A nanobody against a dATP/dGTP diphosphohydrolase N-terminal domain-containing protein

The starting design was a 125-residue nanobody, modelled with all three CDR loops resting on a helical surface and adjoining loop of its target, a dATP/dGTP diphosphohydrolase N-terminal domain-containing protein. Every structure and binding outcome described here was computed, not measured.

Target sequence: MSTKTKMKPLPKWFNGDVYPKGGTVENIFTGEPAELNANELSMYDLIMGLTMILERTGYRSEKLMKDHRRGLDWFRRANALAYMILLD

Starting nanobody: QVQLVESGGGSVQAGGSLRLSCAASGTTYRVFLYGWFRQAPGKEREGVAALFTVDGSTYYADSVKGRFTVSLDNAKNTVYLQMNSLKPEDTALYYCAASNRFLVFGIDEDRFSYWGQGTQVTVSA

This is the structural model for those sequences.
Amino acid sequence: MSTKTKMKPLPKWFNGDVYPKGGTVENIFTGEPAELNANELSMYDLIMGLTMILERTGYRSEKLMKDHRRGLDWFRRANALAYMILLD
Amino acid sequence: QVQLVESGGGSVQAGGSLRLSCAASGTTYRVFLYGWFRQAPGKEREGVAALFTVDGSTYYADSVKGRFTVSLDNAKNTVYLQMNSLKPEDTALYYCAASNRFLVFGIDEDRFSYWGQGTQVTVSA
């Protein structure tokens, strides 16, 4: 099984804030930590922000729902372990 | 894009109060963090207060804790900074700032992408 040696580039559709470096984040329910590289942190931030926007708007924006799904798909492929910790 | 326009600055004697307003327009639904910064002559711009829009959590610089209060009126997309017990050292150009960041890691200038032009606050002895 290949190991990740490079940071997966953010997709062209990405419209969140780009972090200059990674960090540790925790699952909000379990407290379990995951270490993210800069692009993973940037996408995680967008995913969490989109979740909040969708909850506030009753999940009515088709575009934001699509971006949310695409973000989740990107993140799962970028870091499956962190995905299981933070987003599953 | 988010546009920010500050107002409410002015001159006041030490011990007085002022309320700054920051009207936000544009894609404000994507703003998760509002902040107030200030820059005194000859000094670096410093963070004063911030508000996380999701739950209303606030952060204050130690120098203003207990004297300043940040708040948000979601209906008007307007952020306020209530400044009480003002001191001459509070004299500065005050800026409103906004960020699309959902994850809050403190109040550093680099976290904010949108800035107003500033409003002057002058506190005389």
């Amino acid at each position: 099984m290949s190991t990740k040696t490079k940071m997966k580039p953010l997709p062209k559709w990405f419209n969140g804030d780009v972090y200059p470096k990674g960090g540790t984040v925790e699952n909000i329910f379990t407290g379990e930590p995951a270490e993210l590289n800069a692009n993973e942190l940037s996408m995680y931030d967008l995913i969490m922000g989109l979740t909040m926007i969708l909850e506030r708007t009753g999940y009515r924006s088709e575009k934001l729902m699509k971006d949310h799904r695409r973000g989740l798909d990107w993140f799962r492929r970028a870091n499956a372990l962190a995905y299981m910790i933070l987003l599953d | 894009q988010v546009q920010l326009v500050e107002s409410g600055g002015g001159s006041v004697q030490a011990g007085g109060s002022l309320r700054l307003s920051c009207a936000a327009s544009g894609t404000t639904y994507r703003v998760f963090l509002y902040g107030w910064f200030r820059q005194a002559p000859g000094k670096e711009r410093e963070g004063v207060a911030a508000l996380f829009t999701v739950d209303g959590s606030t952060y204050y610089a130690d120098s203003v804790k207990g004297r300043f209060t940040v708040s948000l009126d979601n209906a008007k997309n307007t952020v306020y900074l209530q400044m009480n017990s003002l001191k001459p050292e509070d004299t500065a150009l005050y800026y409103c700032a906004a960020s699309n960041r959902f994850l809050v890691f403190g109040i550093d200038e680099d976290r904010f992408s949108y800035w107003g032009q500033g409003t002057q606050v002058t506190v005389s002895a």

Numbering runs sequentially along each chain, without an antibody scheme. In CDR1, Tyr29 lay against target Leu64, Arg30 hydrogen-bonded to target Asn15, and Phe32 covered target Gly49 and Ile53. Val54 of CDR2 met target Met52. In CDR3, Arg101 reached the target loop, while Phe102 and Leu103 sat on the helix around target Asp45. Each design was made from the incumbent, the best so far, and compared with it.

The first design combined T53I in CDR2 with R101K in CDR3 and was predicted to bind much more weakly. Thr53 had only grazed target Arg56, whereas Arg101 had lain against target Asp17 and Tyr19, forming a salt bridge with the aspartate. Lysine keeps the charge but lacks arginine's flat guanidinium group. The variant could not be placed reliably, and neither mutation could be blamed alone.

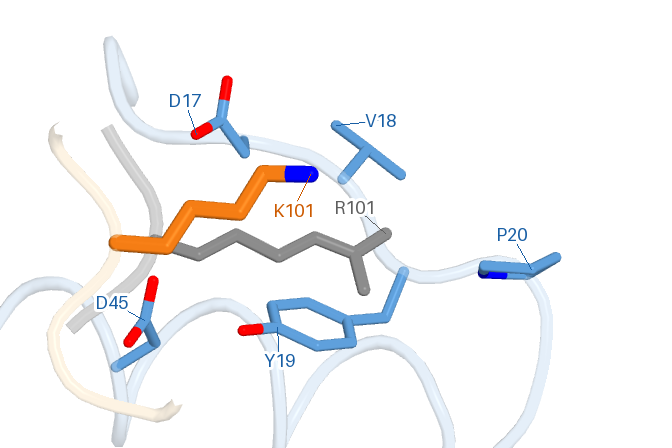
R101K beside target Asp17, Tyr19 and Asp45, with the old side chain gray, the new one orange and target residues blue. These views use one predicted model apiece and draw its polar contacts as dashes; only those that persist from model to model count as bonds in the text.

Y29R, in CDR1, was expected to reduce affinity sharply. The tyrosine had rested on target Leu64, and with arginine no dependable binding mode emerged. A charged group was probably a poor partner for that hydrophobic side chain.

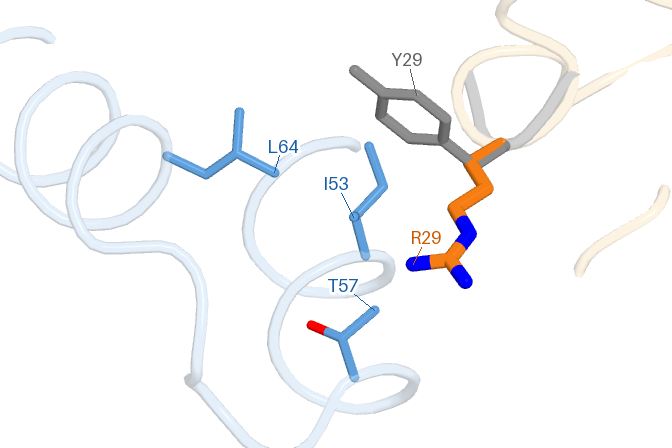
Y29R overlaid on the earlier pose, near target Ile53, Thr57 and Leu64.

With F102L in CDR3, the nanobody was expected to be a far weaker binder. Phe102 had spread over target Met48, Gly49 and Met52 while its backbone hydrogen-bonded to target Asp45. The variant's placement was uncertain. Glycine leaves a hollow on a helix, which a broad ring may fill better than leucine.

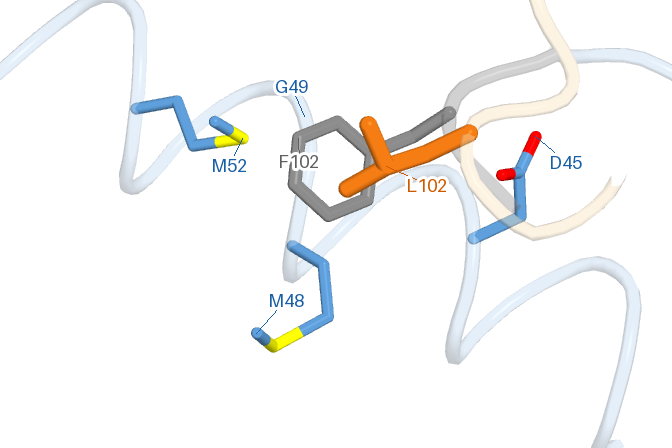
F102L with target Asp45, Met48, Gly49 and Met52.

The CDR1 mutation R30H was predicted to weaken binding greatly. Arg30 had hydrogen-bonded to both the side chain and backbone of target Asn15; histidine gave no trustworthy complex. Its short, rigid, polar ring may have fitted poorly where a flexible chain had lain.

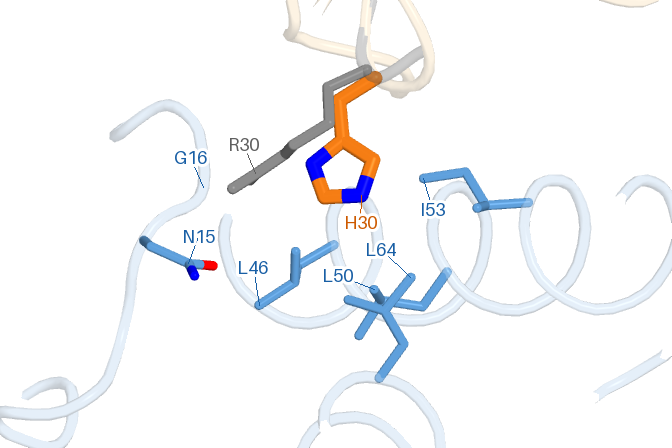
R30H overlaid on the earlier pose, near target Asn15, Leu46, Leu50 and Ile53.

A design carrying L103F in CDR3 was predicted to bind more weakly. Leu103 had nestled against target Tyr44 and Asp45, with a backbone hydrogen bond to the latter. Phenylalanine left the binding mode unresolved, perhaps because the site could not accommodate a larger side chain.

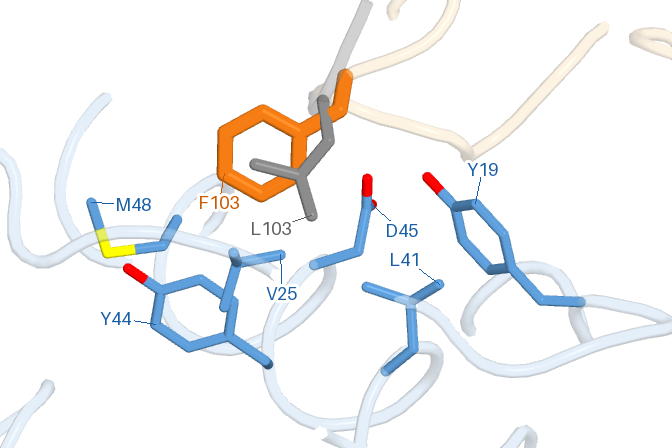
L103F among target Tyr19, Leu41, Tyr44, Asp45 and Met48.

R111I, further along CDR3, was expected to enhance affinity, and this design became the incumbent. Arg111 had only brushed target Asp17, and isoleucine made no persistent contact. Elsewhere, the backbone of binder Val54 gained a hydrogen bond to target Arg56, and binder Leu103 reached target Met48. The benefit was probably indirect, through a change in how the loops sat.

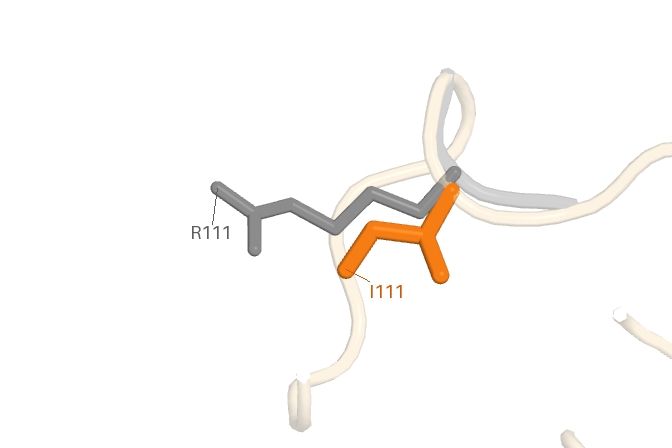
R111I, with no target residue close enough to be drawn.

Introducing S99E into CDR3 was predicted to weaken binding severely. Ser99 had sat at the edge of target Asp17, and the glutamate variant found no convincing position. A longer, negative side chain would plausibly crowd and repel that aspartate.

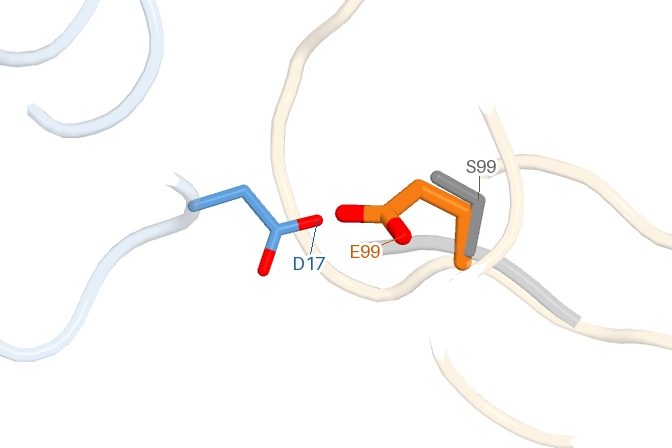
S99E overlaid on the earlier pose, beside target Asp17.

The design with F112Y in CDR3 was predicted to bind more tightly and took over as incumbent, retaining R111I. Neither phenylalanine nor tyrosine touched the target consistently, so the contacts did not explain the advantage of the added hydroxyl.

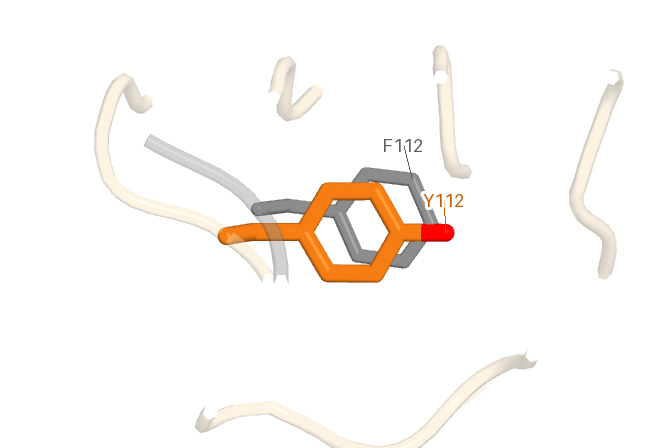
F112Y, with no target residue within drawing range.

R101V was expected to produce a much weaker binder. Arginine's salt bridge to target Asp17 and contact with target Tyr19 gave way to an ill-defined complex. Valine is short and uncharged, and presumably could replace neither. Together with the earlier lysine design, this suggested a preference for arginine, although only valine was tested alone.

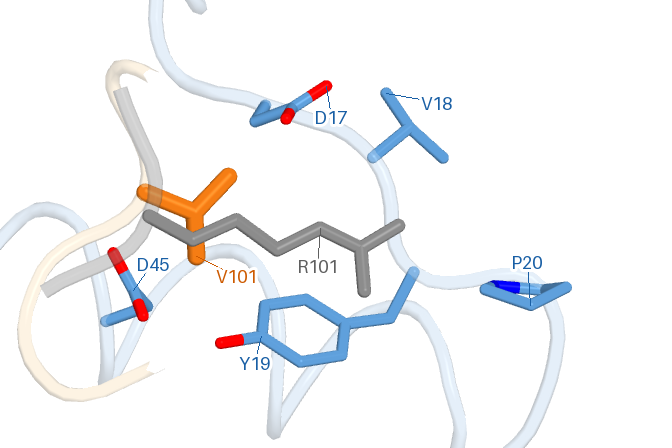
R101V overlaid on the earlier pose, near target Asp17, Tyr19 and Pro20.

L103F, tried on the updated incumbent, was expected to reduce affinity greatly. The leucine now touched target Met48 as well as Tyr44 and Asp45, and phenylalanine again prevented reliable placement. Weaker predicted binding in both backgrounds supported the idea of a size limit.

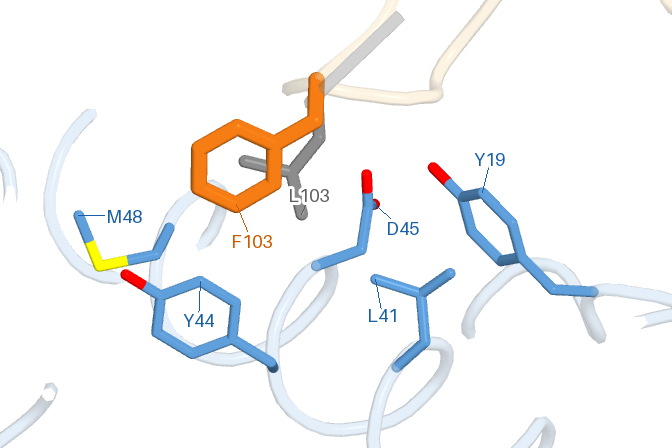
L103F with target Leu41, Tyr44, Asp45 and Met48.

In CDR2, V54I left predicted affinity essentially unchanged, and the incumbent stayed. Isoleucine, like valine, lay against target Met52 and hydrogen-bonded through its backbone to target Arg56. The extra carbon apparently found room but added little.

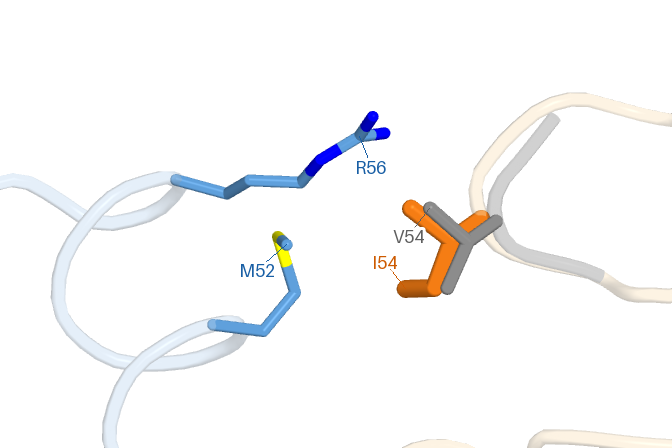
V54I beside target Met52 and Arg56.

Much weaker binding was predicted for F32L in CDR1. Leucine kept the contact with target Ile53 but no longer covered target Gly49, and binder Leu103 lost touch with target Met48. The smaller side chain seemed unable to span the helix surface as the ring had.

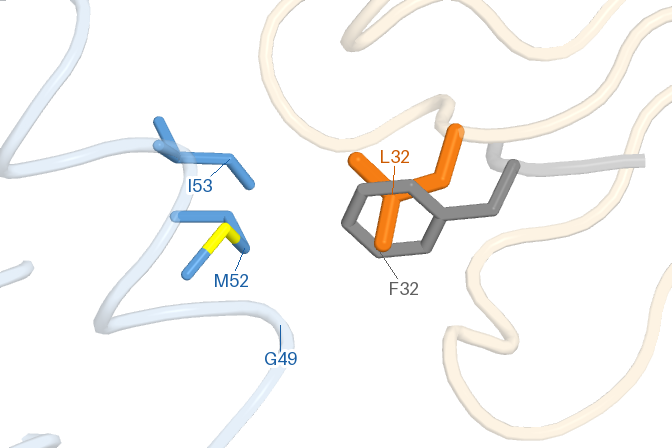
F32L over target Gly49, Met52 and Ile53.

L103R was likewise expected to be a far weaker binder. Leucine's fit against target Tyr44, Asp45 and Met48 was replaced by no credible arrangement, despite the opposite charge on Asp45. As with phenylalanine, the result suggested a site suited to a compact aliphatic group.

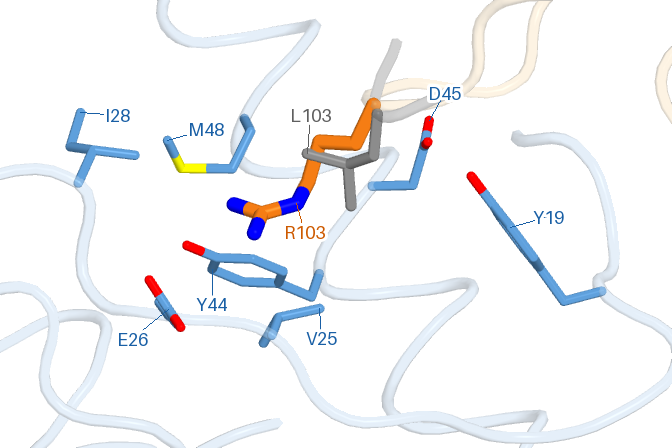
L103R overlaid on the earlier pose, near target Glu26, Tyr44, Asp45 and Met48.

The R30L design was predicted to bind about as tightly as the incumbent and did not replace it. A hydrogen bond to target Asn15 became a simple packing contact with that residue. The bond therefore looked dispensable, and the earlier histidine result more likely reflected an unsuitable ring than a missing charge.

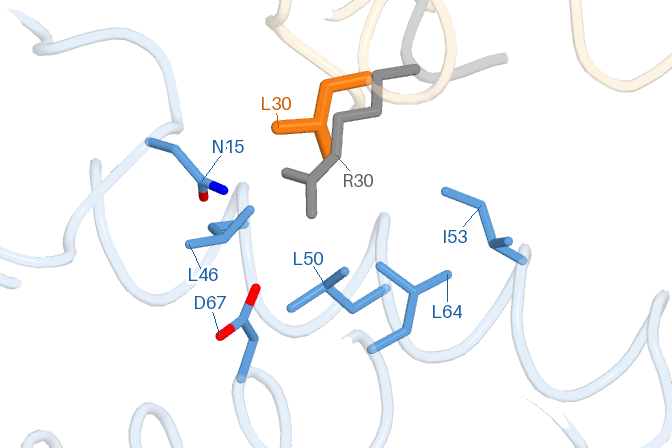
R30L near target Asn15, Leu46, Leu50, Ile53 and Leu64.

N100K, in CDR3, was predicted to strengthen binding and joined R111I and F112Y in a new incumbent. Asn100 had barely reached target Asp17 and Asp45. Lysine lay against Asp17 and hydrogen-bonded to it through its own backbone, while binder Arg101 gave up its contact and salt bridge with that residue. Lysine's positive charge may have suited this acidic spot, and the salt bridge appeared unnecessary once it was present.

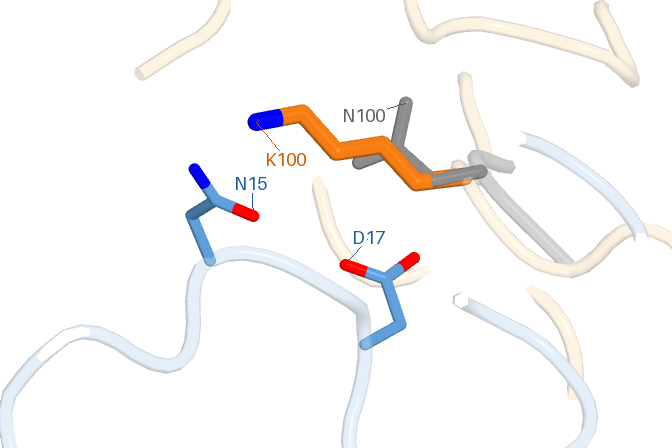
N100K beside target Asn15 and Asp17.

F32W was expected to reduce affinity. Tryptophan kept the contacts with target Gly49 and Ile53 and added Met52, and binder Arg101 again touched target Asp17. These extra contacts did not account for the decline, though the larger ring may have fitted less comfortably. Phenylalanine thus outranked both a smaller and a larger replacement.

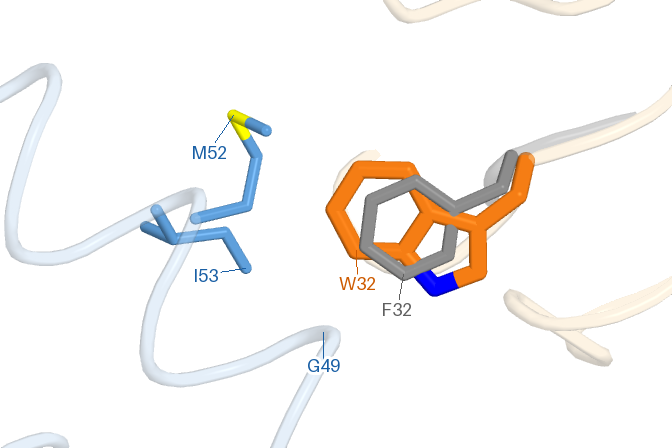
F32W over target Gly49, Met52 and Ile53.

Pairing Y29F with R30L in CDR1 gave a design predicted to bind more tightly, which became the incumbent. Phe29 kept the contact with target Leu64, and Leu30 traded the hydrogen bond to target Asn15 for packing. Binder Lys100 gained a hydrogen bond to the backbone of target Asn15 and a contact with target Gly16. A less polar CDR1 may have suited this surface. R30L had been neutral before N100K, but Y29F was never tested alone, so the credit belonged to the pair.

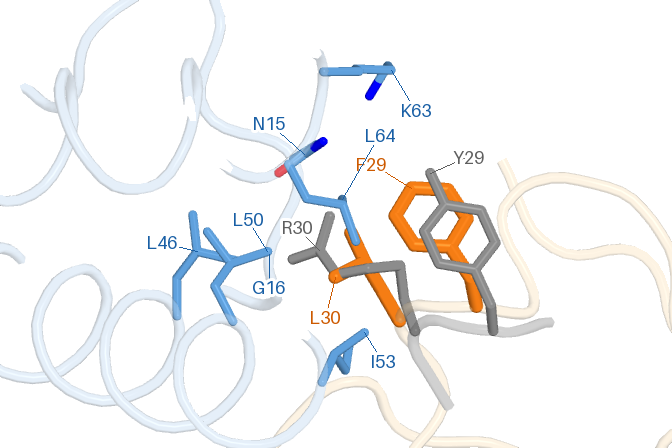
Y29F and R30L near target Asn15, Leu50, Ile53 and Leu64.

That design, carrying Y29F, R30L, N100K, R111I and F112Y, was the best overall. It was predicted to bind far more tightly than the start, with a confidently modelled interface in which binder Ser99, Ser113 and Tyr114 also hydrogen-bonded to target Asp17.

Final nanobody: QVQLVESGGGSVQAGGSLRLSCAASGTTFLVFLYGWFRQAPGKEREGVAALFTVDGSTYYADSVKGRFTVSLDNAKNTVYLQMNSLKPEDTALYYCAASKRFLVFGIDEDIYSYWGQGTQVTVSA

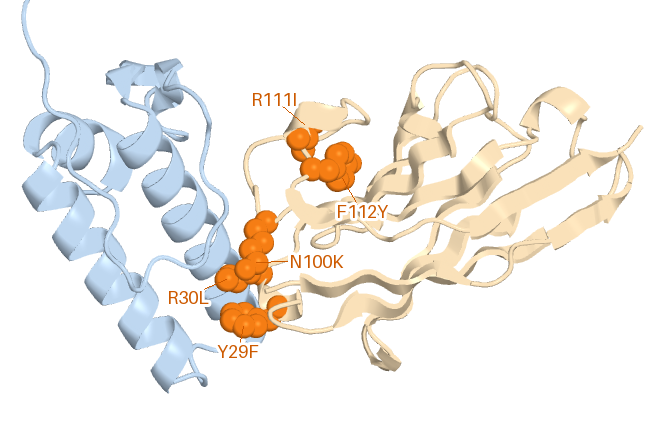
The whole final complex, with the target pale blue, the binder pale orange and side chains that differ from the start as orange spheres.

On the target's helices, the predictions favored closely sized hydrophobic side chains: binder Phe32 and Phe102 around target Gly49, Leu103 against target Tyr44, valine or isoleucine at 54 against target Met52, and an aromatic ring at 29 against target Leu64. The backbones of binder residues 102 and 103 anchored this patch to target Asp45. At the target loop, they favored polar and positive partners, with binder Ser99 and Lys100 at Asp17 and Arg101 at Tyr19, while leucine sufficed at 30. Binder Ile111 and Tyr112 were preferred without steady target contact. The predictions argued against arginine at 29, histidine at 30, glutamate at 99, valine at 101, shrinking either central phenylalanine, and enlarging residue 32 or 103.